# Antibody Fv substitutions against a Methanogenium MoaD/ThiS family protein

Target, a MoaD/ThiS family protein from Methanogenium: MKITIRSFARFREIFGEARTIETTGDAKPKNVLYSLCEDEGCTELLFVPDGTLHPHITVMLNGKRLSARETEETTLTAGDVLVIYPPVSGG

Starting Fv, heavy (HC) and light (LC) chains, each numbered sequentially: VH: EVQLVESGPGLVKPSETLSLTCTVSRFSISSAGWTWIRQPPGKGLEWIGGIDTFRKTHYSSWAKSRVTISVDTSKNQFSLKLSSVTAADTAVYYCAREQLDISVLSHYIDLWGQGTLVTVSS VL: DIQMTQSPSSLSASVGDRVTITCQSIKSSHFFISGWYQQKPGKAPKLLIYEVDILYSGVPSRFSGSGSGTDFTLTISSLQPEDFATYYCAGYEVKSGVWTFGQGTKVEIK

Structure prediction before any mutation:
Amino acid sequence: MKITIRSFARFREIFGEARTIETTGDAKPKNVLYSLCEDEGCTELLFVPDGTLHPHITVMLNGKRLSARETEETTLTAGDVLVIYPPVSGG
Amino acid sequence: EVQLVESGPGLVKPSETLSLTCTVSRFSISSAGWTWIRQPPGKGLEWIGGIDTFRKTHYSSWAKSRVTISVDTSKNQFSLKLSSVTAADTAVYYCAREQLDISVLSHYIDLWGQGTLVTVSS
Amino acid sequence: DIQMTQSPSSLSASVGDRVTITCQSIKSSHFFISGWYQQKPGKAPKLLIYEVDILYSGVPSRFSGSGSGTDFTLTISSLQPEDFATYYCAGYEVKSGVWTFGQGTKVEIK
């Protein structure tokens, strides 16, 4: 199935503004992002060594912000749009 | 205060292996990336390679065939081995800490050891 | 590997002068993190600026960085006696994890 990853700020420089990827029918947002980071050599930017996302990274699925748990448990479907943002300061 | 200290032989014979250790004090070696930079006398800085927090190693193109960087977490140390040295490898060798500012997703090298001169001579 | 070329190789300036040093990547790259380092004789380098224009903690505000793409600039707005040193730009290629330093710019008094 095909999903779209939209990236902002530094992630836009790394992954491009938008990219379509082919993935399996049981794909989870965290696993898709981890594989993408491994391909681009930037795993440190999204993940801590224990394999979890950095807590300040924002991941959205079809306009809804996902919690860390939701990035691990949500099953993606064809045409889904993932959005990644860098850490946002409170100002 | 965090400190980095390079140690190892100051004289190495041609064709042998240059071996250096960096000892990190008052900071967990697991919490940052670590890198080696050298500076031949009277010349500029030359990045050798480093190891990231995922313990993946990265090397400059010239270093890939001759350099091994490793970490010993039990001793809070990381090391450099440079094989088959020649006079061109004579330099001051620095170990340094590579940090990630996650707020802007930027890497930087903020803390450097004092450097140690290694001379390659017969 | 990405090459970083600094201009000028050396310069002479008086205290109070505005000093500008430029750094250019010879090889085009999608991701290139710029930084600037100061080194005095017999000492290890010190970080001044990272991510193009972010001043490192404790660095005087007379230092500033700018640039985009492959062209980057370090500016010292009013040169001080302690600023006579050699300055290096640095690039970081995110995909490969490789750092590259420019060849250095020596700033001398007079």

All structures and outcomes here were computed, not measured, with each effect judged by comparing predicted interfaces.

## HC T53W + HC L105E

T53W + L105E gave a large predicted loss, and the mutant could not be placed reliably on the target. HC T53 in CDR-H2 had hydrogen-bonded to target E44, while HC L105 in CDR-H3 had rested against target R10, F11 and L45. Losing the threonine hydroxyl or pushing a carboxylate into a largely nonpolar patch could each have been costly.

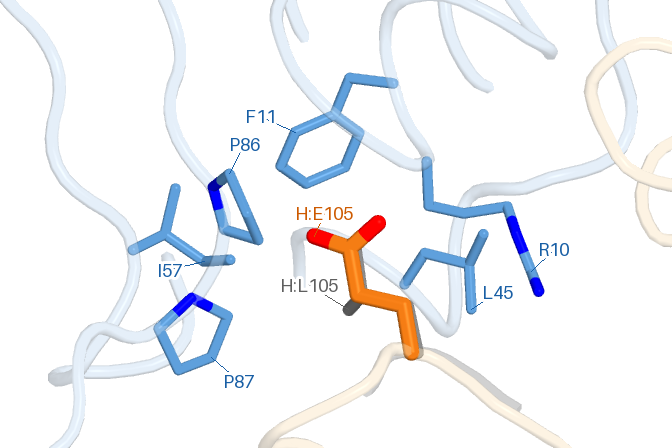
HC L105E overlaid on the earlier pose near target R10, F11 and L45, with the old side chain gray, the new one orange and target residues blue. Dashes in these pictures mark polar contacts in a single prediction; only those that persist from model to model count as bonds in the text.

## HC L105K + LC F31H

This mutant was predicted to bind far worse than the starting design, again without a trustworthy pose. Lysine put a charge where HC L105 had met target R10, F11 and L45. In CDR-L1, histidine replaced a phenyl ring that had lain against target E13 and I14. Both substitutions made hydrophobic contacts more polar, a plausible reason for the loss.

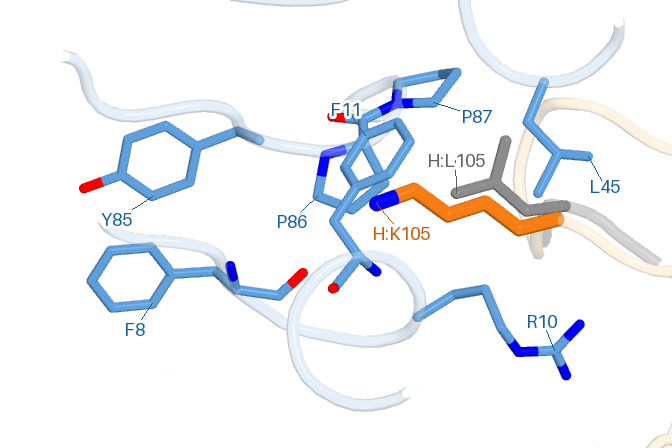
HC L105K overlaid on the earlier pose, with target R10, F11 and L45.

## HC H107Y + LC S96R

H107Y + S96R outperformed the starting design in silico and became the working design. Tyrosine in CDR-H3 kept the histidine's hydrogen bond to target E44 and added packing against E44 and L45. LC position 96 in CDR-L3 made no consistent contact as either residue, so the tyrosine was the likelier contributor. HC E98 also came close to target E44, pairing two negative charges.

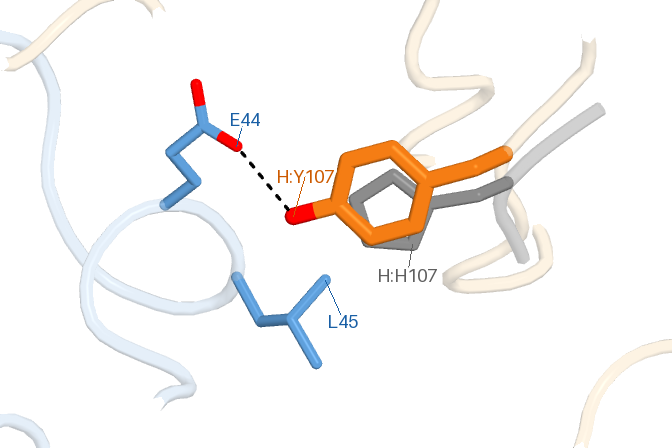
HC H107Y with target E44 and L45.

## HC F54T + HC I102F

These substitutions were predicted to impair binding. HC F54 in CDR-H2 had covered target T43, E44 and the loop residues F47, V48 and P49, whereas threonine reached only T43. Phenylalanine at HC 102 in CDR-H3 kept the contacts with target L45 and H54 and added I57 and P87. That extra reach apparently could not make up for the missing CDR-H2 ring.

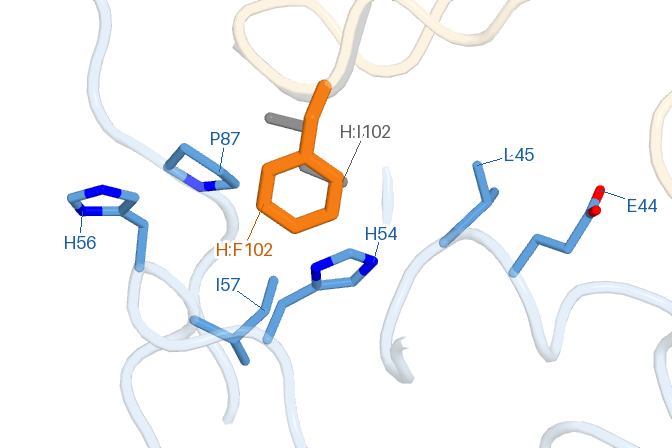
HC I102F with target L45, H54, I57 and P87.

## HC I102Y + HC L105R

I102Y + L105R underperformed the working design in silico. HC Y102 gained a hydrogen bond to target H54 but gave up L45. HC R105 preserved the leucine's contacts, reached target I57 and hydrogen-bonded to the L45 backbone. The new bonds may not have repaid the cost of burying polar groups, including a positive charge beside target R10.

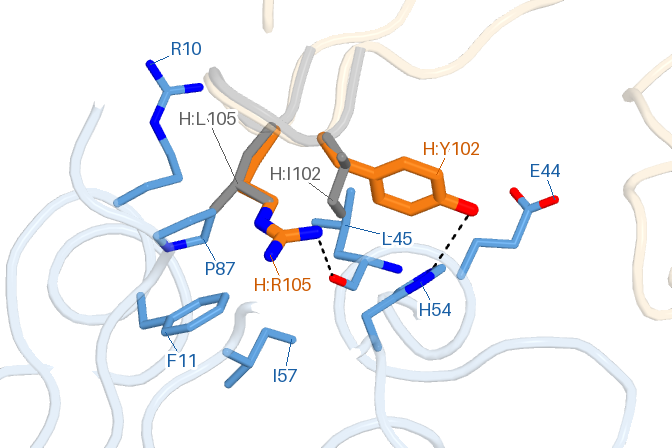
HC L105R and HC I102Y with target R10, F11, L45, H54 and I57.

## HC D52N + HC T53V

The result for D52N + T53V was a predicted loss. Asparagine at HC 52 in CDR-H2 stayed against target E44 and removed a like-charge pairing, which should ordinarily help. Valine at HC 53 touched target E44 and P49, but the threonine's side-chain and backbone hydrogen bonds to E44 disappeared. Valine is close to threonine in size, so the missing hydroxyl was the main suspect.

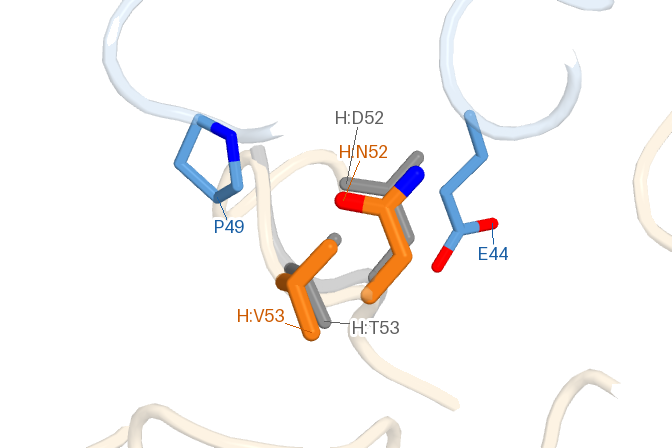
HC T53V and HC D52N with target E44 and P49.

## HC I102L + LC E51P

This pair was predicted to bind worse. Leucine at HC 102 met target L45 and H54 just as isoleucine had. The clearer change was in CDR-L2, where LC E51 had formed a salt bridge with target R10 and proline only grazed it. Losing that charge pair probably mattered, though proline could also have strained the loop.

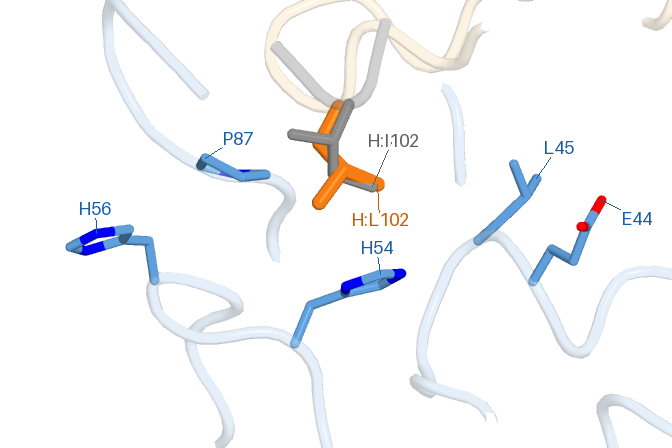
HC I102L with target L45 and H54.

## HC D52N + LC V94I

D52N + V94I was predicted to improve binding, and both substitutions entered the working design. HC N52 again sat against target E44 without the aspartate's repulsion, this time with HC T53 intact. In CDR-L3, LC V94 had only brushed target G41, C42 and L45, while the larger isoleucine settled against I14, C42 and L45. Either could have supplied the gain, and the result further implicated T53V in the earlier loss.

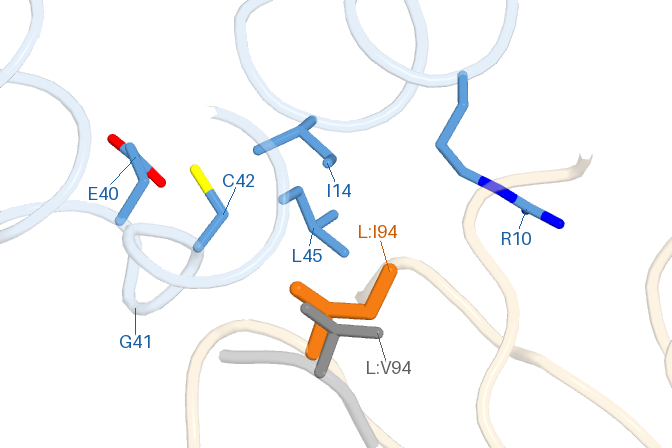
LC V94I with target I14, G41, C42 and L45.

## HC Y107R + LC F31W

A predicted loss followed Y107R + F31W. HC R107 made a salt bridge with target E44 but dropped the tyrosine's packing on L45. LC W31 kept target I14 and exchanged E13 for R10 and L45. Elsewhere, HC L100 lost target L45 and LC K95 lost E40. The disturbed packing seemed to outweigh both the salt bridge and the end of the HC E98 repulsion with E44.

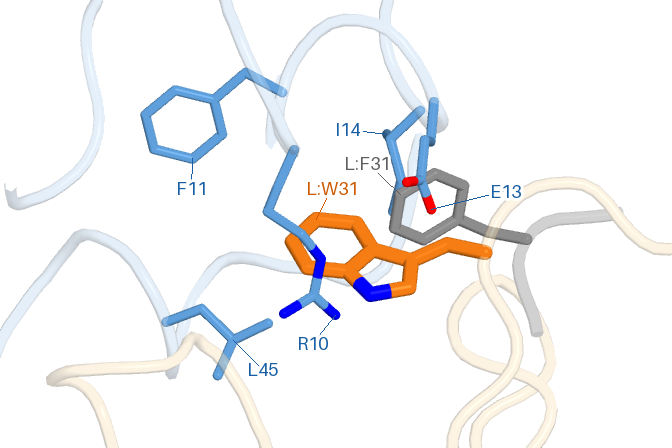
LC F31W with target R10, E13, I14 and L45.

## HC F54P + LC F31L

F54P + F31L was predicted to bind much worse, and no dependable pose emerged. The mutant removed aromatic rings from both chains, one spanning target T43, E44 and F47 to P49, the other beside target E13 and I14. Proline offers little surface and constrains the backbone, and leucine cannot reproduce a flat ring, but their separate costs were unknown.

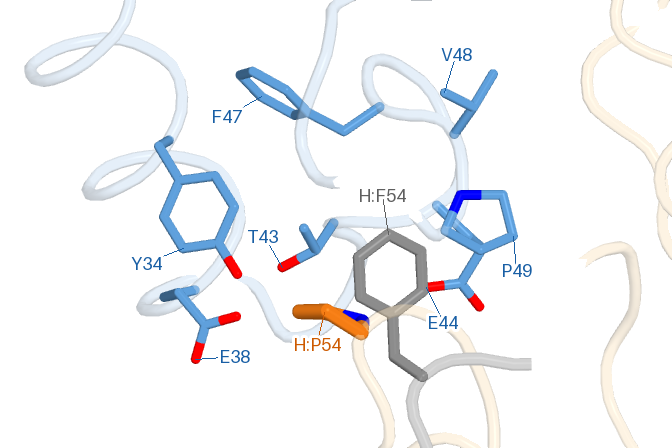
HC F54P with target T43, E44, F47, V48 and P49.

## HC F54W + LC F31M

This mutant underperformed by a wide margin in silico. HC W54 retained the phenylalanine's contacts, added target Y34 and hydrogen-bonded to the F47 backbone. LC M31 kept target E13 and I14 and added R10. HC L105 also reached target P86, while LC I94 lost C42. These mostly richer contacts did not explain so large a loss.

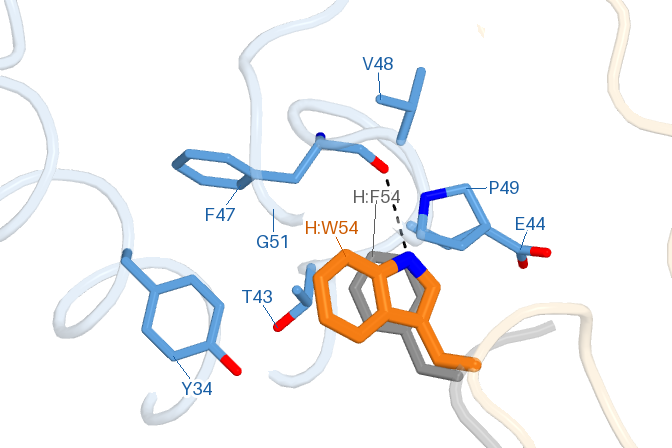
HC F54W with target Y34, T43, E44, F47, V48 and P49.

## HC L100S + LC I94L

L100S + I94L produced a large predicted loss. HC L100 in CDR-H3 had packed against target E44 and L45, and the small, polar serine scarcely reached L45. Leucine at LC 94 kept target I14 and C42 but traded L45 for G41, and LC K95 lost a salt bridge to target E40. CDR-H3 picked up contacts with target R10, I14 and P87, apparently too little to offset the uncovering of L45.

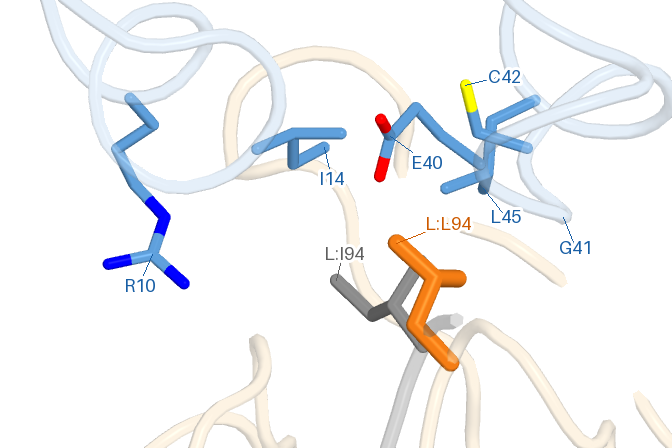
LC I94L with target I14, G41, C42 and L45.

## HC F54W + LC E51Y

Predicted binding fell sharply with F54W + E51Y. LC Y51 leaned on target R10 but could not replace the salt bridge. HC W54 lost target T43, and neighboring HC T53 lost its hydrogen bonds to E44, although HC N52 gained one. A salt bridge between HC K56 and target E38 also vanished. Tryptophan may have fitted CDR-H2 poorly, but it was never tested alone.

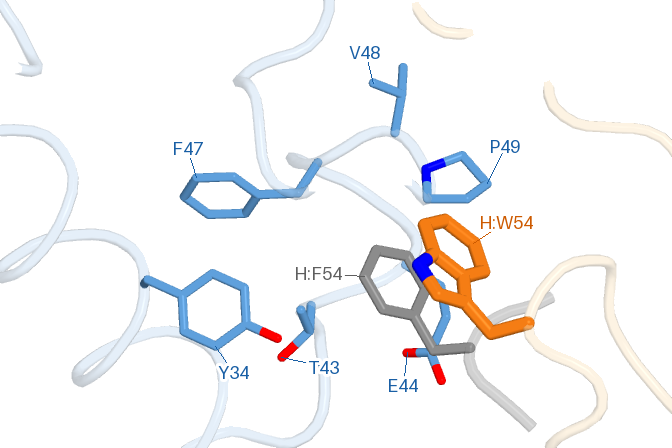
HC F54W with target T43, E44, F47, V48 and P49.

## HC N52S + LC F32T

N52S + F32T was predicted to bind far worse. The shorter serine at HC 52 nearly lost touch with target E44. In CDR-L1, LC F32 had only skimmed target R10, and threonine made no lasting contact. Such modest contact changes hardly accounted for the outcome, so these side chains may also have supported their loops.

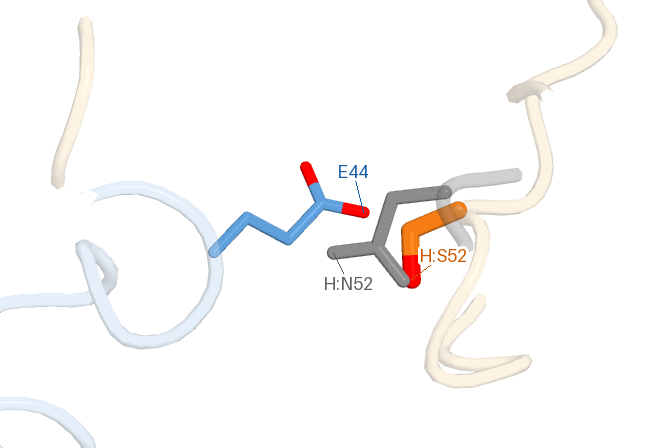
HC N52S with target E44.

## HC E98R + HC V104Y

E98R + V104Y gave a predicted gain and was carried into the working design. Arginine at HC 98 in CDR-H3 turned the repulsion with target E44 into a salt bridge, the likeliest cause, since HC 104 only grazed target R10 as either residue.

The surrounding contacts shifted too. HC T53 gained packing on target E44, HC L105 on P86 and LC F32 on I14, while HC K56 lost target E38, HC L100 lost E44 and HC I102 lost L45.

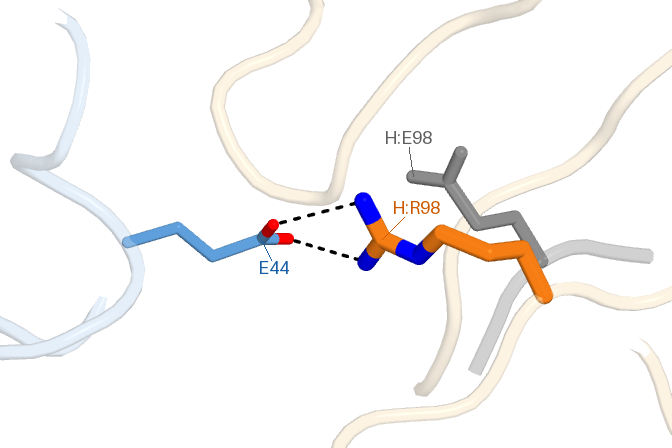
HC E98R with target E44.

## HC L105F + HC Y107K

These substitutions were predicted to impair binding. HC F105 spread onto target I14, C42 and L46 but lost P86 and the backbone hydrogen bond to R10 that leucine now made. HC K107 still touched target L45, yet lost the tyrosine's hydrogen bond to E44 without forming a salt bridge. The lost bonds plausibly outweighed the extra packing, including contacts regained by HC L100 and I102.

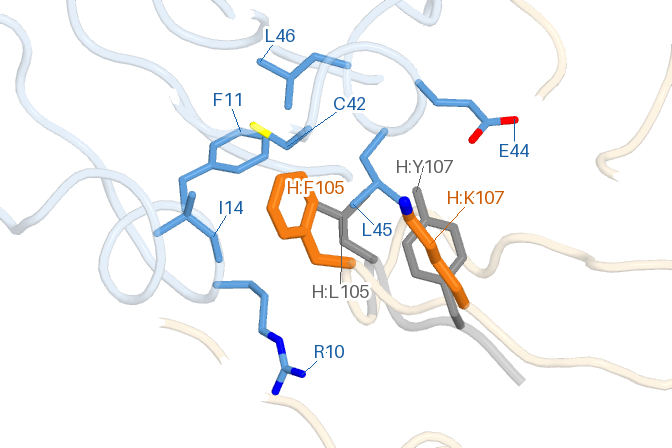
HC L105F and HC Y107K with target R10, F11, I14, C42, E44, L45 and L46.

## HC Y104V + LC H30G

Y104V + H30G left predicted binding essentially unchanged and was not adopted. Restoring valine at HC 104 left the same marginal contact with target R10. In CDR-L1, LC H30 had packed on target I14 and hydrogen-bonded to its backbone, whereas glycine only brushed E13. Unless the effects cancelled, neither side chain mattered much, which fitted HC R98 having driven the previous gain.

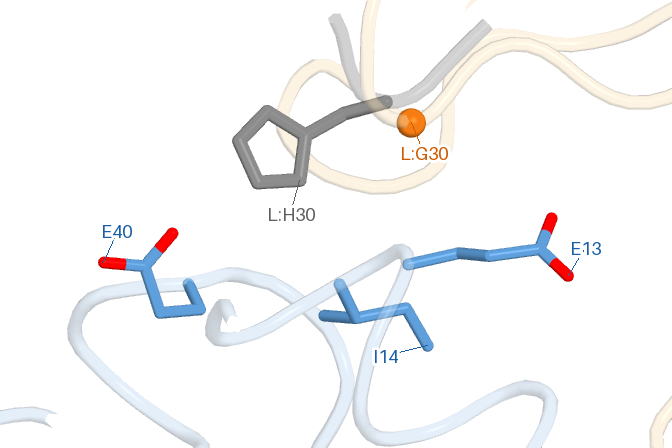
LC H30G with target E13 and I14.

## LC F32K + LC K95N

F32K + K95N underperformed in silico. LC F32 had come to rest against target R10, E13 and I14, and lysine replaced that packing with a salt bridge to E13. LC N95 in CDR-L3 largely gave up the lysine's contact with target E40. HC L105 also lost target L45, and its backbone hydrogen bond to R10 passed to HC Y104. An exposed charge pair was probably poor compensation for the lost packing.

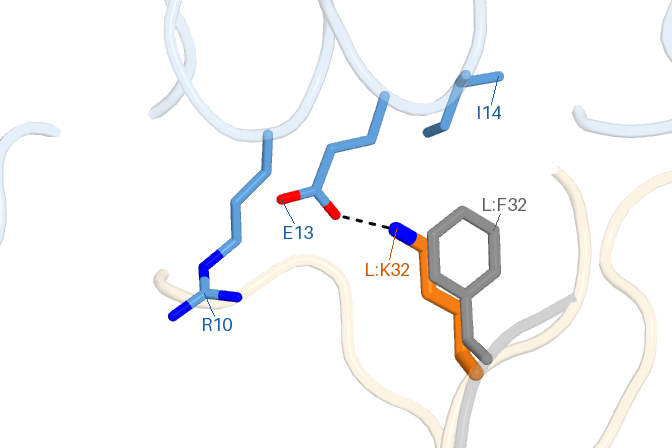
LC F32K with target R10, E13 and I14.

## The final design and what the predictions favor

The best design carried HC D52N + E98R + V104Y + H107Y and LC V94I + S96R. It was predicted to bind far better than the start, with a confidently modelled interface.

Final sequences: VH: EVQLVESGPGLVKPSETLSLTCTVSRFSISSAGWTWIRQPPGKGLEWIGGINTFRKTHYSSWAKSRVTISVDTSKNQFSLKLSSVTAADTAVYYCARRQLDISYLSYYIDLWGQGTLVTVSS VL: DIQMTQSPSSLSASVGDRVTITCQSIKSSHFFISGWYQQKPGKAPKLLIYEVDILYSGVPSRFSGSGSGTDFTLTISSLQPEDFATYYCAGYEIKRGVWTFGQGTKVEIK

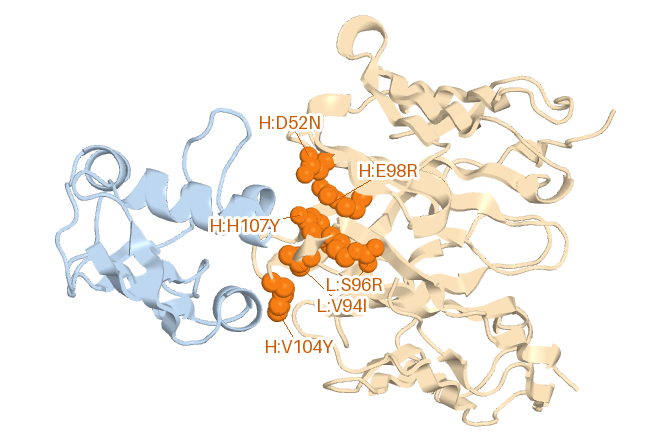
The final complex, with the target pale blue, the binder pale orange and the side chains that differ from the start as orange spheres.

Because substitutions came in pairs, the preferences at single positions remained inferences. The predictions favored surrounding target E44 with complementary partners: hydroxyls at HC T53 and Y107, a neutral amide at HC N52 and a positive charge at HC R98. Target R10 was best served by an acid at LC E51.

Around those polar contacts, the predictions favored well-fitted nonpolar side chains. These were phenylalanine at HC 54 against target F47 to P49, leucine at HC 100 and 105 around target L45 and F11, isoleucine at HC 102 by target H54 and at LC 94 by target C42, and phenylalanine at LC 31 and 32 near target E13 and I14. LC 30, LC 96 and HC 104 looked less important.

The models argued against acids beside target E44, charges at HC 105, and either shrinking or enlarging HC F54. Extra contacts alone were a poor guide, and mutants that bought a salt bridge at the expense of aromatic packing were predicted to bind worse.